Biochemist: How does a helical binder grip a site that mixes greasy loop residues with polar side chains and backbone groups along strands? That is the problem posed by the large ribosomal subunit protein bL25 from Gammaproteobacteria.

The target sequence is: MLTIYGISRTKCGKKASRRLRLQNKFPAIIHVSLISNISIELSQNDFINIEMKNSDFYKSEVILIVDKVKYIVKIQEIQRHAFKSKILHIDFLKVSV

The starting minibinder, 68 residues long, is: SHLTRREREEDEAEAERITREIERLYVKLGISGDRQYRYFKQYKRLRKRYKTTAAALRAFKAEIEAEQ

Here is the predicted structure of the unmutated complex.
């Protein structure tokens, strides 16, 4: 099972997300329930490198570690740039056994 | 359409209650993994049709119950 490290965010929105993209990071959300989520940021390079080495990555459960808290998640949706190899946003869903 | 502060607070409390009911329903029906993923997508589409989160969650819970 693959492990991805992220950092929690308190500031969200269009301006904050644009700042992250300039830092070669992207925003993501972990849906921990139908109505609750955690906003995080991820590294473009780290994520793309994992993706390139694991072609079935999108179908698999992955471990997200955010501020030392472990989440088992699946990718719900990926928003990608139309022309660049850049990720704009990812929705993760916390899964239960 | 806009909710007042009181209406938003009431919606949030009711939404939390209904979410816990749905989570218990998932356990009762053995809904996990990929099925929860598909239900989550169903809820996200349904949510767009309602003014409040509680109303959407009630409708979603009813859809799960009807499918059993």
């Amino acid at each position: 099972m693959l492990t991805i490290y992220g950092i929690s965010r308190t500031k969200c929105g269009k301006k904050a997300s644009r700042r992250l993209r300039l830092q070669n990071k992207f925003p993501a959300i972990i849906h921990v329930s139908l109505i609750s989520n955690i906003s995080i940021e991820l590294s473009q390079n780290d994520f793309i490198n994992i993706e390139m080495k694991n072609s079935d990555f999108y179908k698999s459960e992955v471990i997200l570690i955010v501020d030392k808290v472990k989440y088992i998640v699946k990718i719900q949706e990926i928003q990608r740039h139309a022309f660049k190899s850049k990720i704009l946003h990812i929705d993760f869903l916390k899964v239960s056994v | 359409s806009h909710l007042t502060r009181r209406e938003r607070e009431e919606d949030e409390a009711e939404a939390e209650r209904i979410t816990r009911e749905i989570e218990r329903l998932y356990v009762k029906l053995g809904i996990s993994g990929d099925r929860q993923y598909r239900y989550f997508k169903q809820y996200k589409r349904l949510r767009k049709r309602y003014k409040t989160t509680a109303a959407a969650l009630r409708a979603f819970k009813a859809e799960i119950e009807a499918e059993q």

Structural biologist: Every structure and binding outcome here is a computed prediction, with nothing measured. At the start, binder Ile22, Tyr43, Leu57 and Phe60 gather from three helices around Leu34 in a target loop. On the binder's second helix, Tyr37 and Phe40 lie against target Gln76 and Leu93, while binder Asp34 forms a salt bridge with target Lys74.

Biochemist: Call the best binder at each point the parent sequence. What happens to binding in its Lys41Glu/Tyr43Glu variant?

Structural biologist: It likely drops sharply, and no reliable bound arrangement emerges. In the parent, Tyr43 rests on target Leu34 and Lys41 grazes target Gln76. A carboxylate beside that leucine is plausibly costly, though either replacement could contribute.

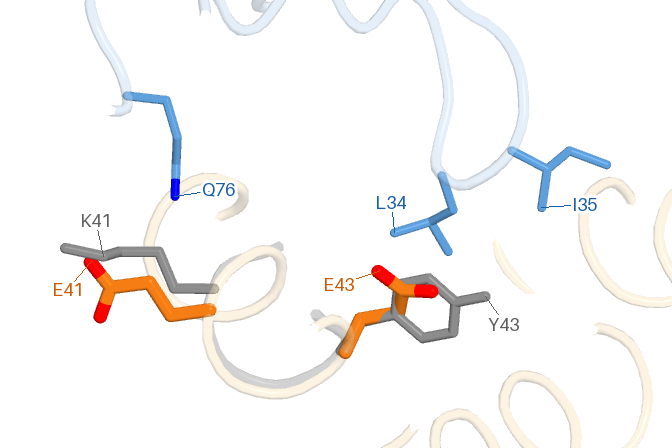
Lys41Glu/Tyr43Glu laid onto the parent's pose, with old side chains gray, new ones orange, and target Leu34, Ile35 and Gln76 blue. In every panel, a dashed line is a polar contact in that particular model; the text counts only contacts that most of the models share.

Biochemist: How would Phe60Leu change the interaction?

Structural biologist: It is predicted to strengthen it greatly, so this becomes the parent sequence. Both side chains reach target Leu34 from the third helix, but now binder Tyr26 meets target Ser96, and binder Val27 meets target Ser96 and Val97. The smaller leucine may let the helices settle against this second loop.

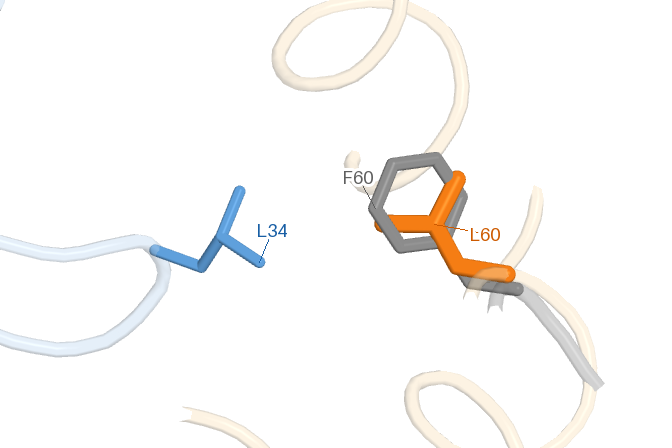
Phe60Leu beside target Leu34, with the old binder laid onto the new pose.

Biochemist: Is Ala15Leu/Ile31Met predicted to bind more weakly than the parent, or more strongly?

Structural biologist: Much more weakly, by prediction. In the first helix, Leu15 presses against target Ile35, which alanine only brushes, while binder loop position 31 makes no lasting contact either way. These contacts don't explain the loss.

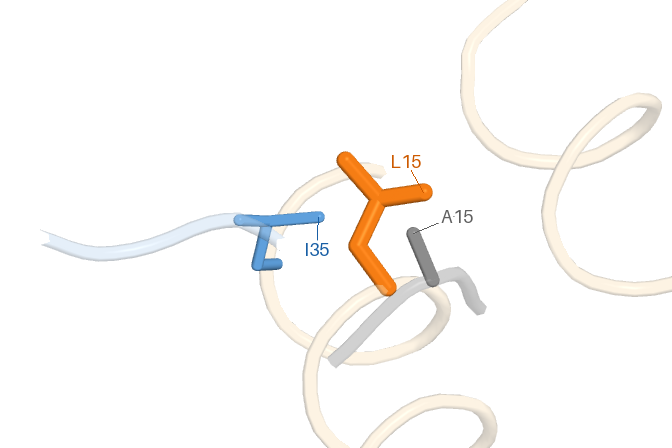
Ala15Leu beside target Ile35.

Biochemist: Is Tyr37Arg/Tyr43Phe bad news for binding?

Structural biologist: No, predicted binding rises, and both replacements carry forward. Arg37 keeps tyrosine's contact with target Leu93 but gives up target Gln76. Phe43 retains target Leu34 and adds its neighbour Ile35. Shedding a hydroxyl may suit that greasy pair, but neither replacement is tested alone.

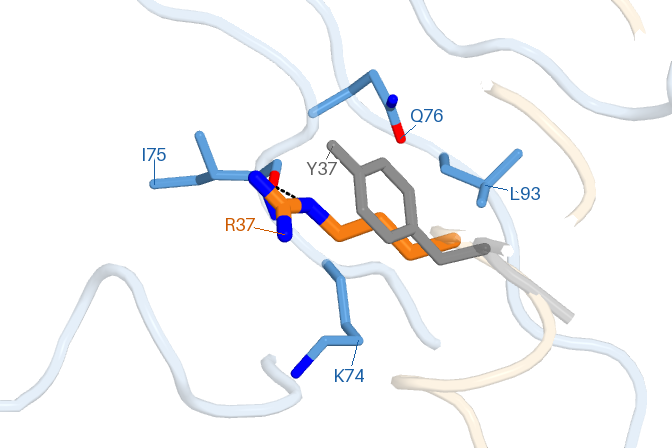
Tyr37Arg with target Lys74, Ile75, Gln76 and Leu93.

Biochemist: Briefly, Thr19Tyr/Val27Ile and binding?

Structural biologist: Severely impaired, by prediction. Tyr19 leans on target Ser33 and Leu34, which threonine scarcely reaches, and Ile27 keeps valine's contacts. Binder Glu23 gains a salt bridge to target Lys94 and a hydrogen bond to target Ser96, yet binder Leu60 loses target Leu34. Perhaps the added bulk shifts the binder, and the polar gains cannot repay the lost packing.

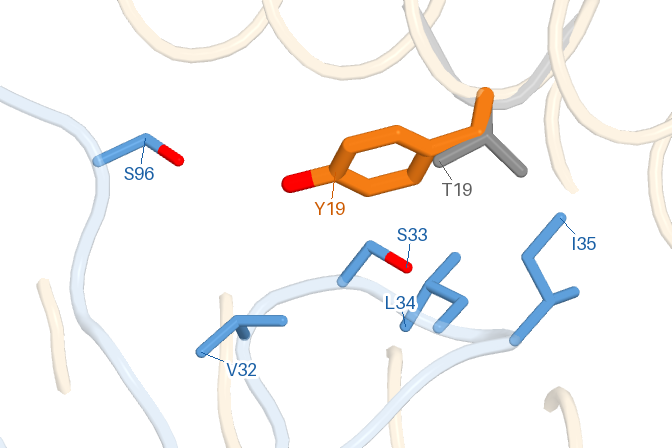
Thr19Tyr with target Val32, Ser33, Leu34, Ile35 and Ser96.

Biochemist: Would one expect Lys41Arg to bind less well than the parent sequence?

Structural biologist: No, comparable binding is expected, so the parent stays. Arginine hydrogen-bonds to the backbone of target Gln76, which lysine only skims. Meanwhile, binder Arg37 comes close to target Lys74, and repulsion between those positive charges might offset the gain.

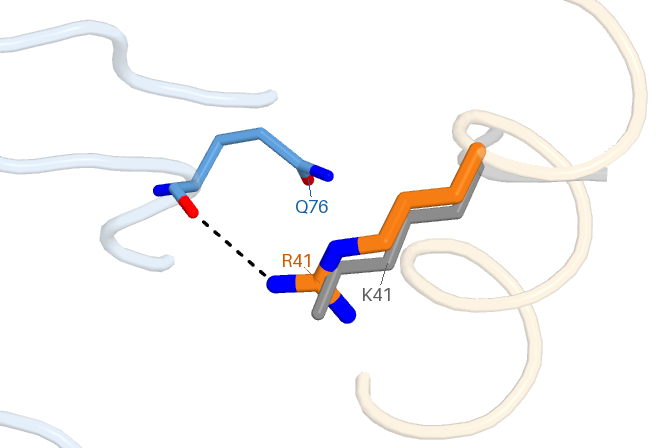
Lys41Arg beside target Gln76.

Biochemist: What happens to binding with Gln36Ser?

Structural biologist: It likely falls steeply, with no dependable placement on the target. From the second helix, Gln36 lies against target Val95 and Ser96 and hydrogen-bonds to the latter's backbone. Serine is also polar, but probably too short to do either job.

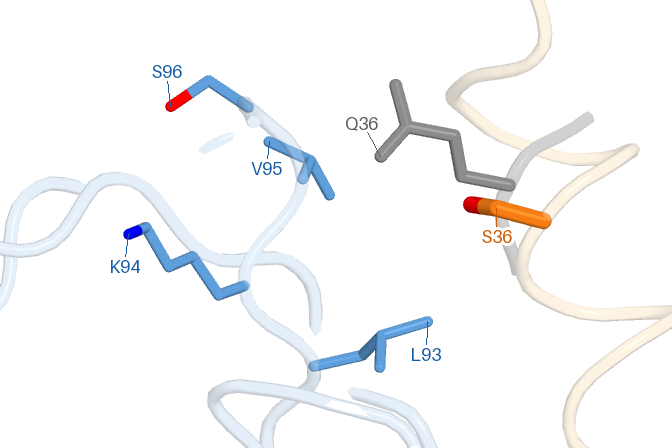
Gln36Ser with target Leu93, Lys94, Val95 and Ser96.

Biochemist: How would Glu23Lys/Arg37Leu change the interaction?

Structural biologist: It likely wouldn't, and the parent is retained. Leu37 keeps target Leu93 and restores packing against target Gln76. Binder position 23 stays peripheral, its lysine just brushing target Ser96. The replacements could each be neutral, or their effects could cancel.

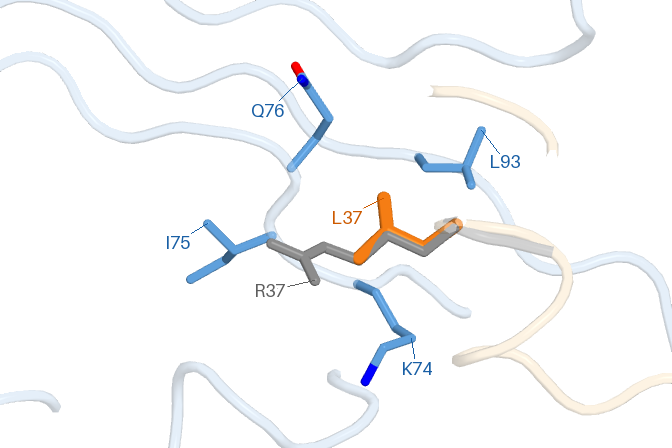
Arg37Leu with target Lys74, Ile75, Gln76 and Leu93.

Biochemist: Is Ile22Met/Glu23Thr expected to be weaker or stronger?

Structural biologist: Far weaker, most likely, with no convincing complex. The parent's Ile22 sits against target Leu34, whereas its Glu23 hardly reaches the target. Flexible methionine may fit less snugly, and threonine may destabilize the first helix, but their effects can't be separated.

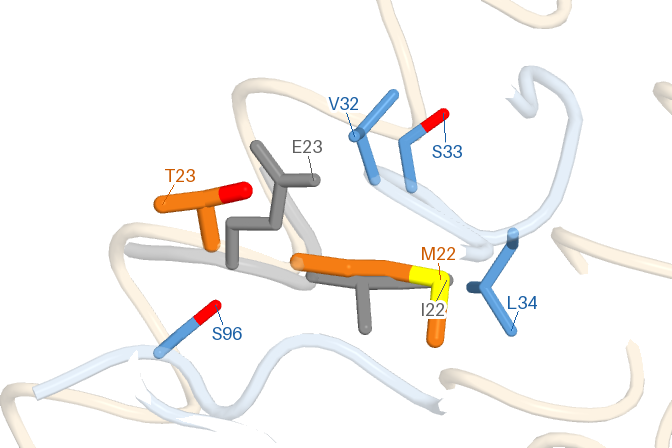
Ile22Met/Glu23Thr laid onto the parent's pose, with target Val32, Ser33, Leu34 and Ser96.

Biochemist: Does Arg37Leu/Lys41Arg spell trouble for binding?

Structural biologist: No, modelled binding improves, making this the parent sequence. Leu37 covers target Gln76 as well as Leu93, and Arg41 turns a glancing contact into a hydrogen bond with that glutamine's backbone. Since Lys41Arg alone is neutral, leucine appears to help in this pairing, perhaps by adding packing and removing the positive charge near target Lys74.

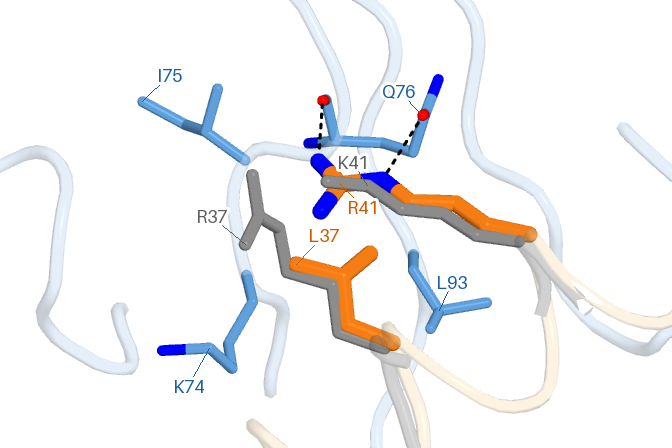
Arg37Leu/Lys41Arg with target Lys74, Ile75, Gln76 and Leu93.

Biochemist: In short, what does Val27Tyr/Gln36Trp do?

Structural biologist: It impairs predicted binding. Trp36 reaches target Leu34, Leu93 and Val95 and bonds to the backbone of target Lys94. Tyr27 keeps target Val97, and binder Tyr26 bonds to the backbone of target Val95. However, all three binder positions lose target Ser96, suggesting that the original fit on this loop is worth more than the new contacts.

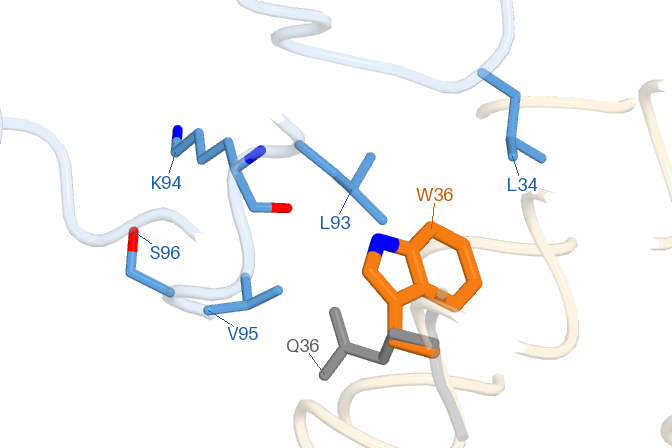
Gln36Trp with target Leu34, Leu93, Lys94, Val95 and Ser96.

Biochemist: Should one anticipate poorer binding from Leu57Val?

Structural biologist: No, similar binding is anticipated, and the parent stands. The shorter third-helix residue draws back from target Leu34. Binder Ile22 also loses that leucine while binder Thr19 picks it up, so a small rearrangement may compensate.

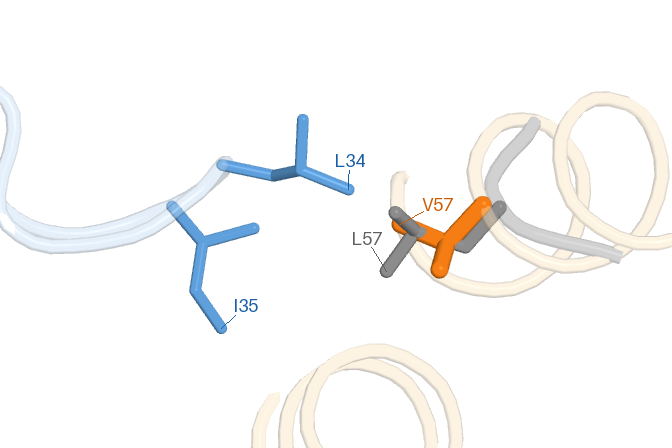
Leu57Val beside target Leu34 and Ile35.

Biochemist: What happens in the Glu16Arg/Thr19Val variant?

Structural biologist: Binding likely stays put, so neither replacement is kept. Binder position 16 only grazes target Ile35 with either charge. Val19 fits more closely against that isoleucine than threonine does, without evident benefit.

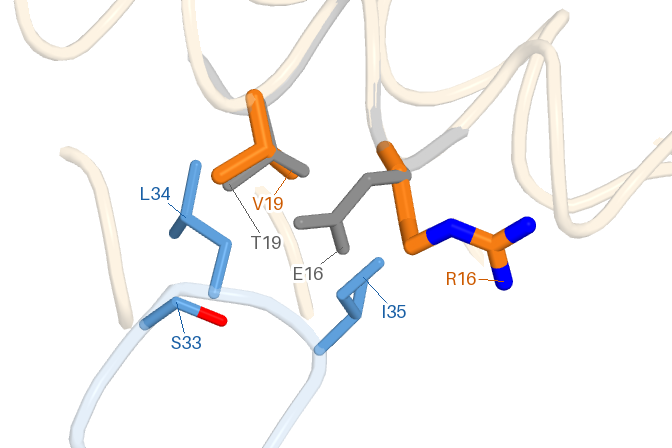
Glu16Arg/Thr19Val with target Ser33, Leu34 and Ile35.

Biochemist: How would Phe43His affect the interaction?

Structural biologist: It would probably leave it unchanged, and phenylalanine stays. Both rings rest on target Leu34, suggesting that a flat side chain can serve here even when somewhat polar.

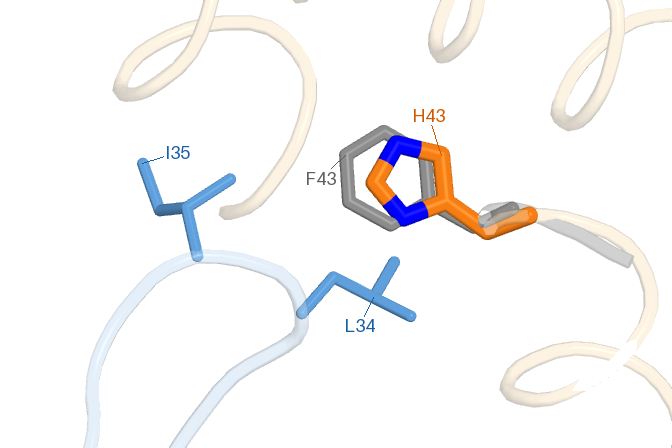
Phe43His beside target Leu34 and Ile35.

Biochemist: Is Thr53Tyr predicted to be weaker than the parent sequence, or stronger?

Structural biologist: Probably neither, so it isn't carried forward. Tyrosine extends from the third helix onto target Ile35, which threonine scarcely meets. Again, covering that isoleucine seems to earn little.

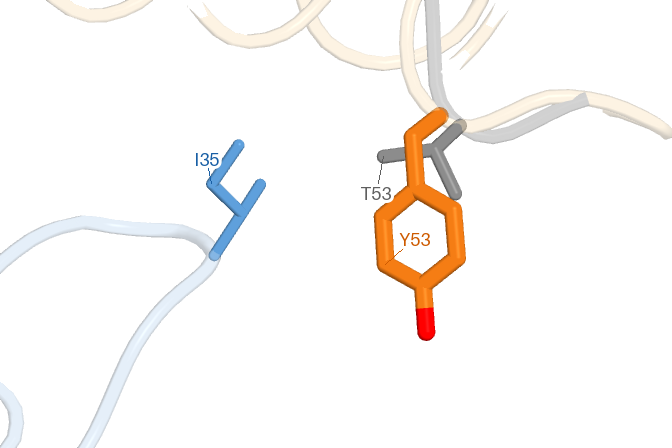
Thr53Tyr beside target Ile35.

Biochemist: Frankly, is Glu23Gln/Leu37Phe bad news?

Structural biologist: Yes, predicted binding suffers badly. Gln23 gains a hydrogen bond to the backbone of target Val32, Phe37 keeps leucine's partners, target Gln76 and Leu93, and binder Thr19 gains target Ile35. The contacts offer no clear reason for the decline.

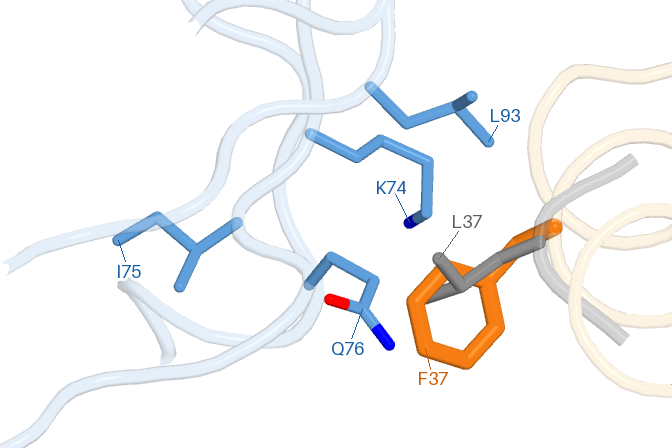
Leu37Phe with target Lys74, Ile75, Gln76 and Leu93.

Biochemist: Briefly, Gly33Glu and binding?

Structural biologist: Greatly impaired in the prediction, with no trustworthy docking arrangement. Binder Gly33, in the second helix, lies just within reach of target Glu61, Lys74 and Val95. Glutamate may be too bulky there, or be repelled by the target's glutamate despite the nearby lysine.

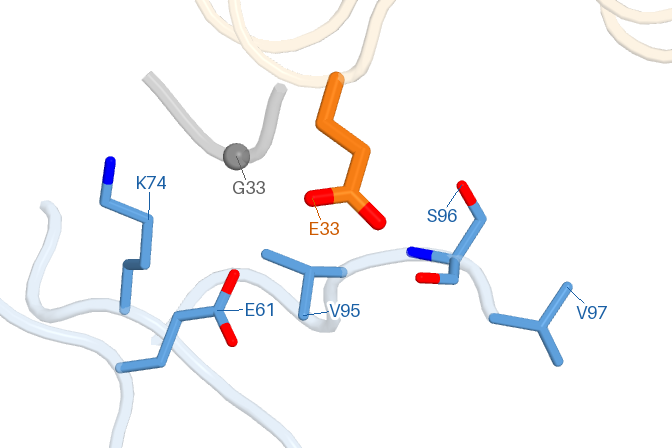
Gly33Glu with target Glu61, Lys74, Val95, Ser96 and Val97.

Biochemist: Would one expect Tyr26Phe/Arg41Lys to bind less well?

Structural biologist: Yes, far weaker binding is expected, and the binder's placement becomes uncertain. In the parent, Tyr26 touches target Ser96 and Arg41 bonds to the backbone of target Gln76. Earlier parents tolerate Lys41, which casts suspicion on the missing tyrosine hydroxyl, but no variant isolates it.

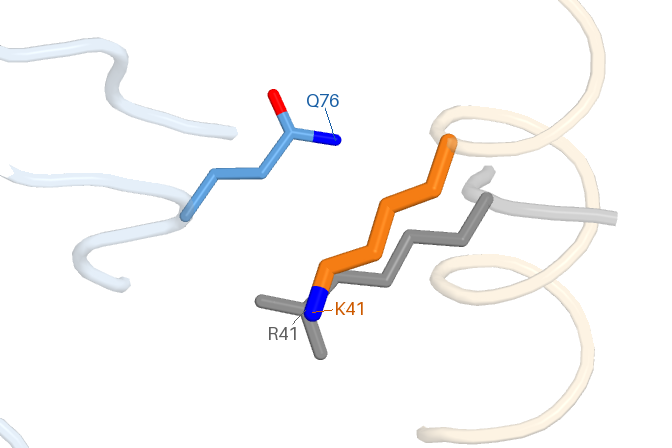
Arg41Lys beside target Gln76.

Biochemist: What becomes of binding with Gln36Arg/Arg41Asn?

Structural biologist: It likely goes down. Arg36 keeps target Val95 but loses both packing and the backbone bond at target Ser96, and binder Tyr26 and Val27 lose their hold on that loop. Asn41 bonds to target Gln76, though no longer to its backbone, and binder Thr19 gains target Ile35. The loosened loop is a plausible cause, with either replacement possibly responsible.

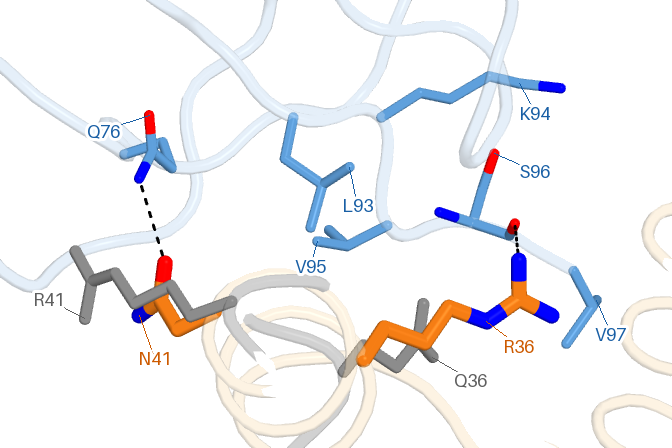
Gln36Arg/Arg41Asn with target Gln76, Leu93, Lys94, Val95, Ser96 and Val97.

Biochemist: Which design ranks highest overall?

Structural biologist: The one carrying Tyr37Leu/Lys41Arg/Tyr43Phe/Phe60Leu relative to the start. It is predicted to bind far better than the starting design, with a confidently modelled interface.

Its sequence is: SHLTRREREEDEAEAERITREIERLYVKLGISGDRQLRYFRQFKRLRKRYKTTAAALRALKAEIEAEQ

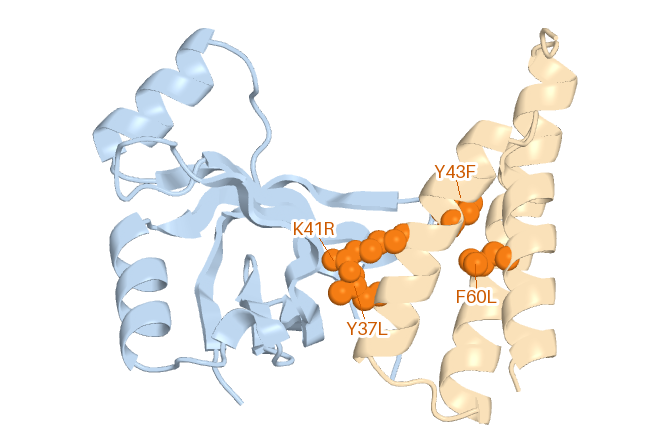
The whole final complex, with the target pale blue, the binder pale orange, and side chains differing from the start as orange spheres.

Biochemist: So what does this target want from a binder?

Structural biologist: The predictions favor a hold on three areas. Target Leu34 takes a hydrophobic pocket made of binder Ile22, Phe40, Phe43, Leu57 and Leu60. Leucine is much preferred to phenylalanine at position 60, while 43 accepts histidine and 57 accepts valine.

On the strands, the favored arrangement places nonpolar binder Leu37 and Phe40 over target Gln76 and Leu93, with the phenylalanine also touching target His31. Alongside them, binder Arg41 reaches the backbone of target Gln76, and acidic binder Asp34 pairs with target Lys74.

At the target loop from Val95 to Val97, binder Gln36 supplies length and a backbone hydrogen bond, supported by packing from binder Tyr26 and Val27.

The predictions argue against shortening Gln36 to serine or putting glutamate at binder position 33. Less certainly, since the replacements come in pairs, they disfavor acids at 41 and 43 and bulky residues at 19 and 36. Extra packing on target Ile35 brings no evident reward, and new contacts are a poor trade when they cost the hold on target Ser96.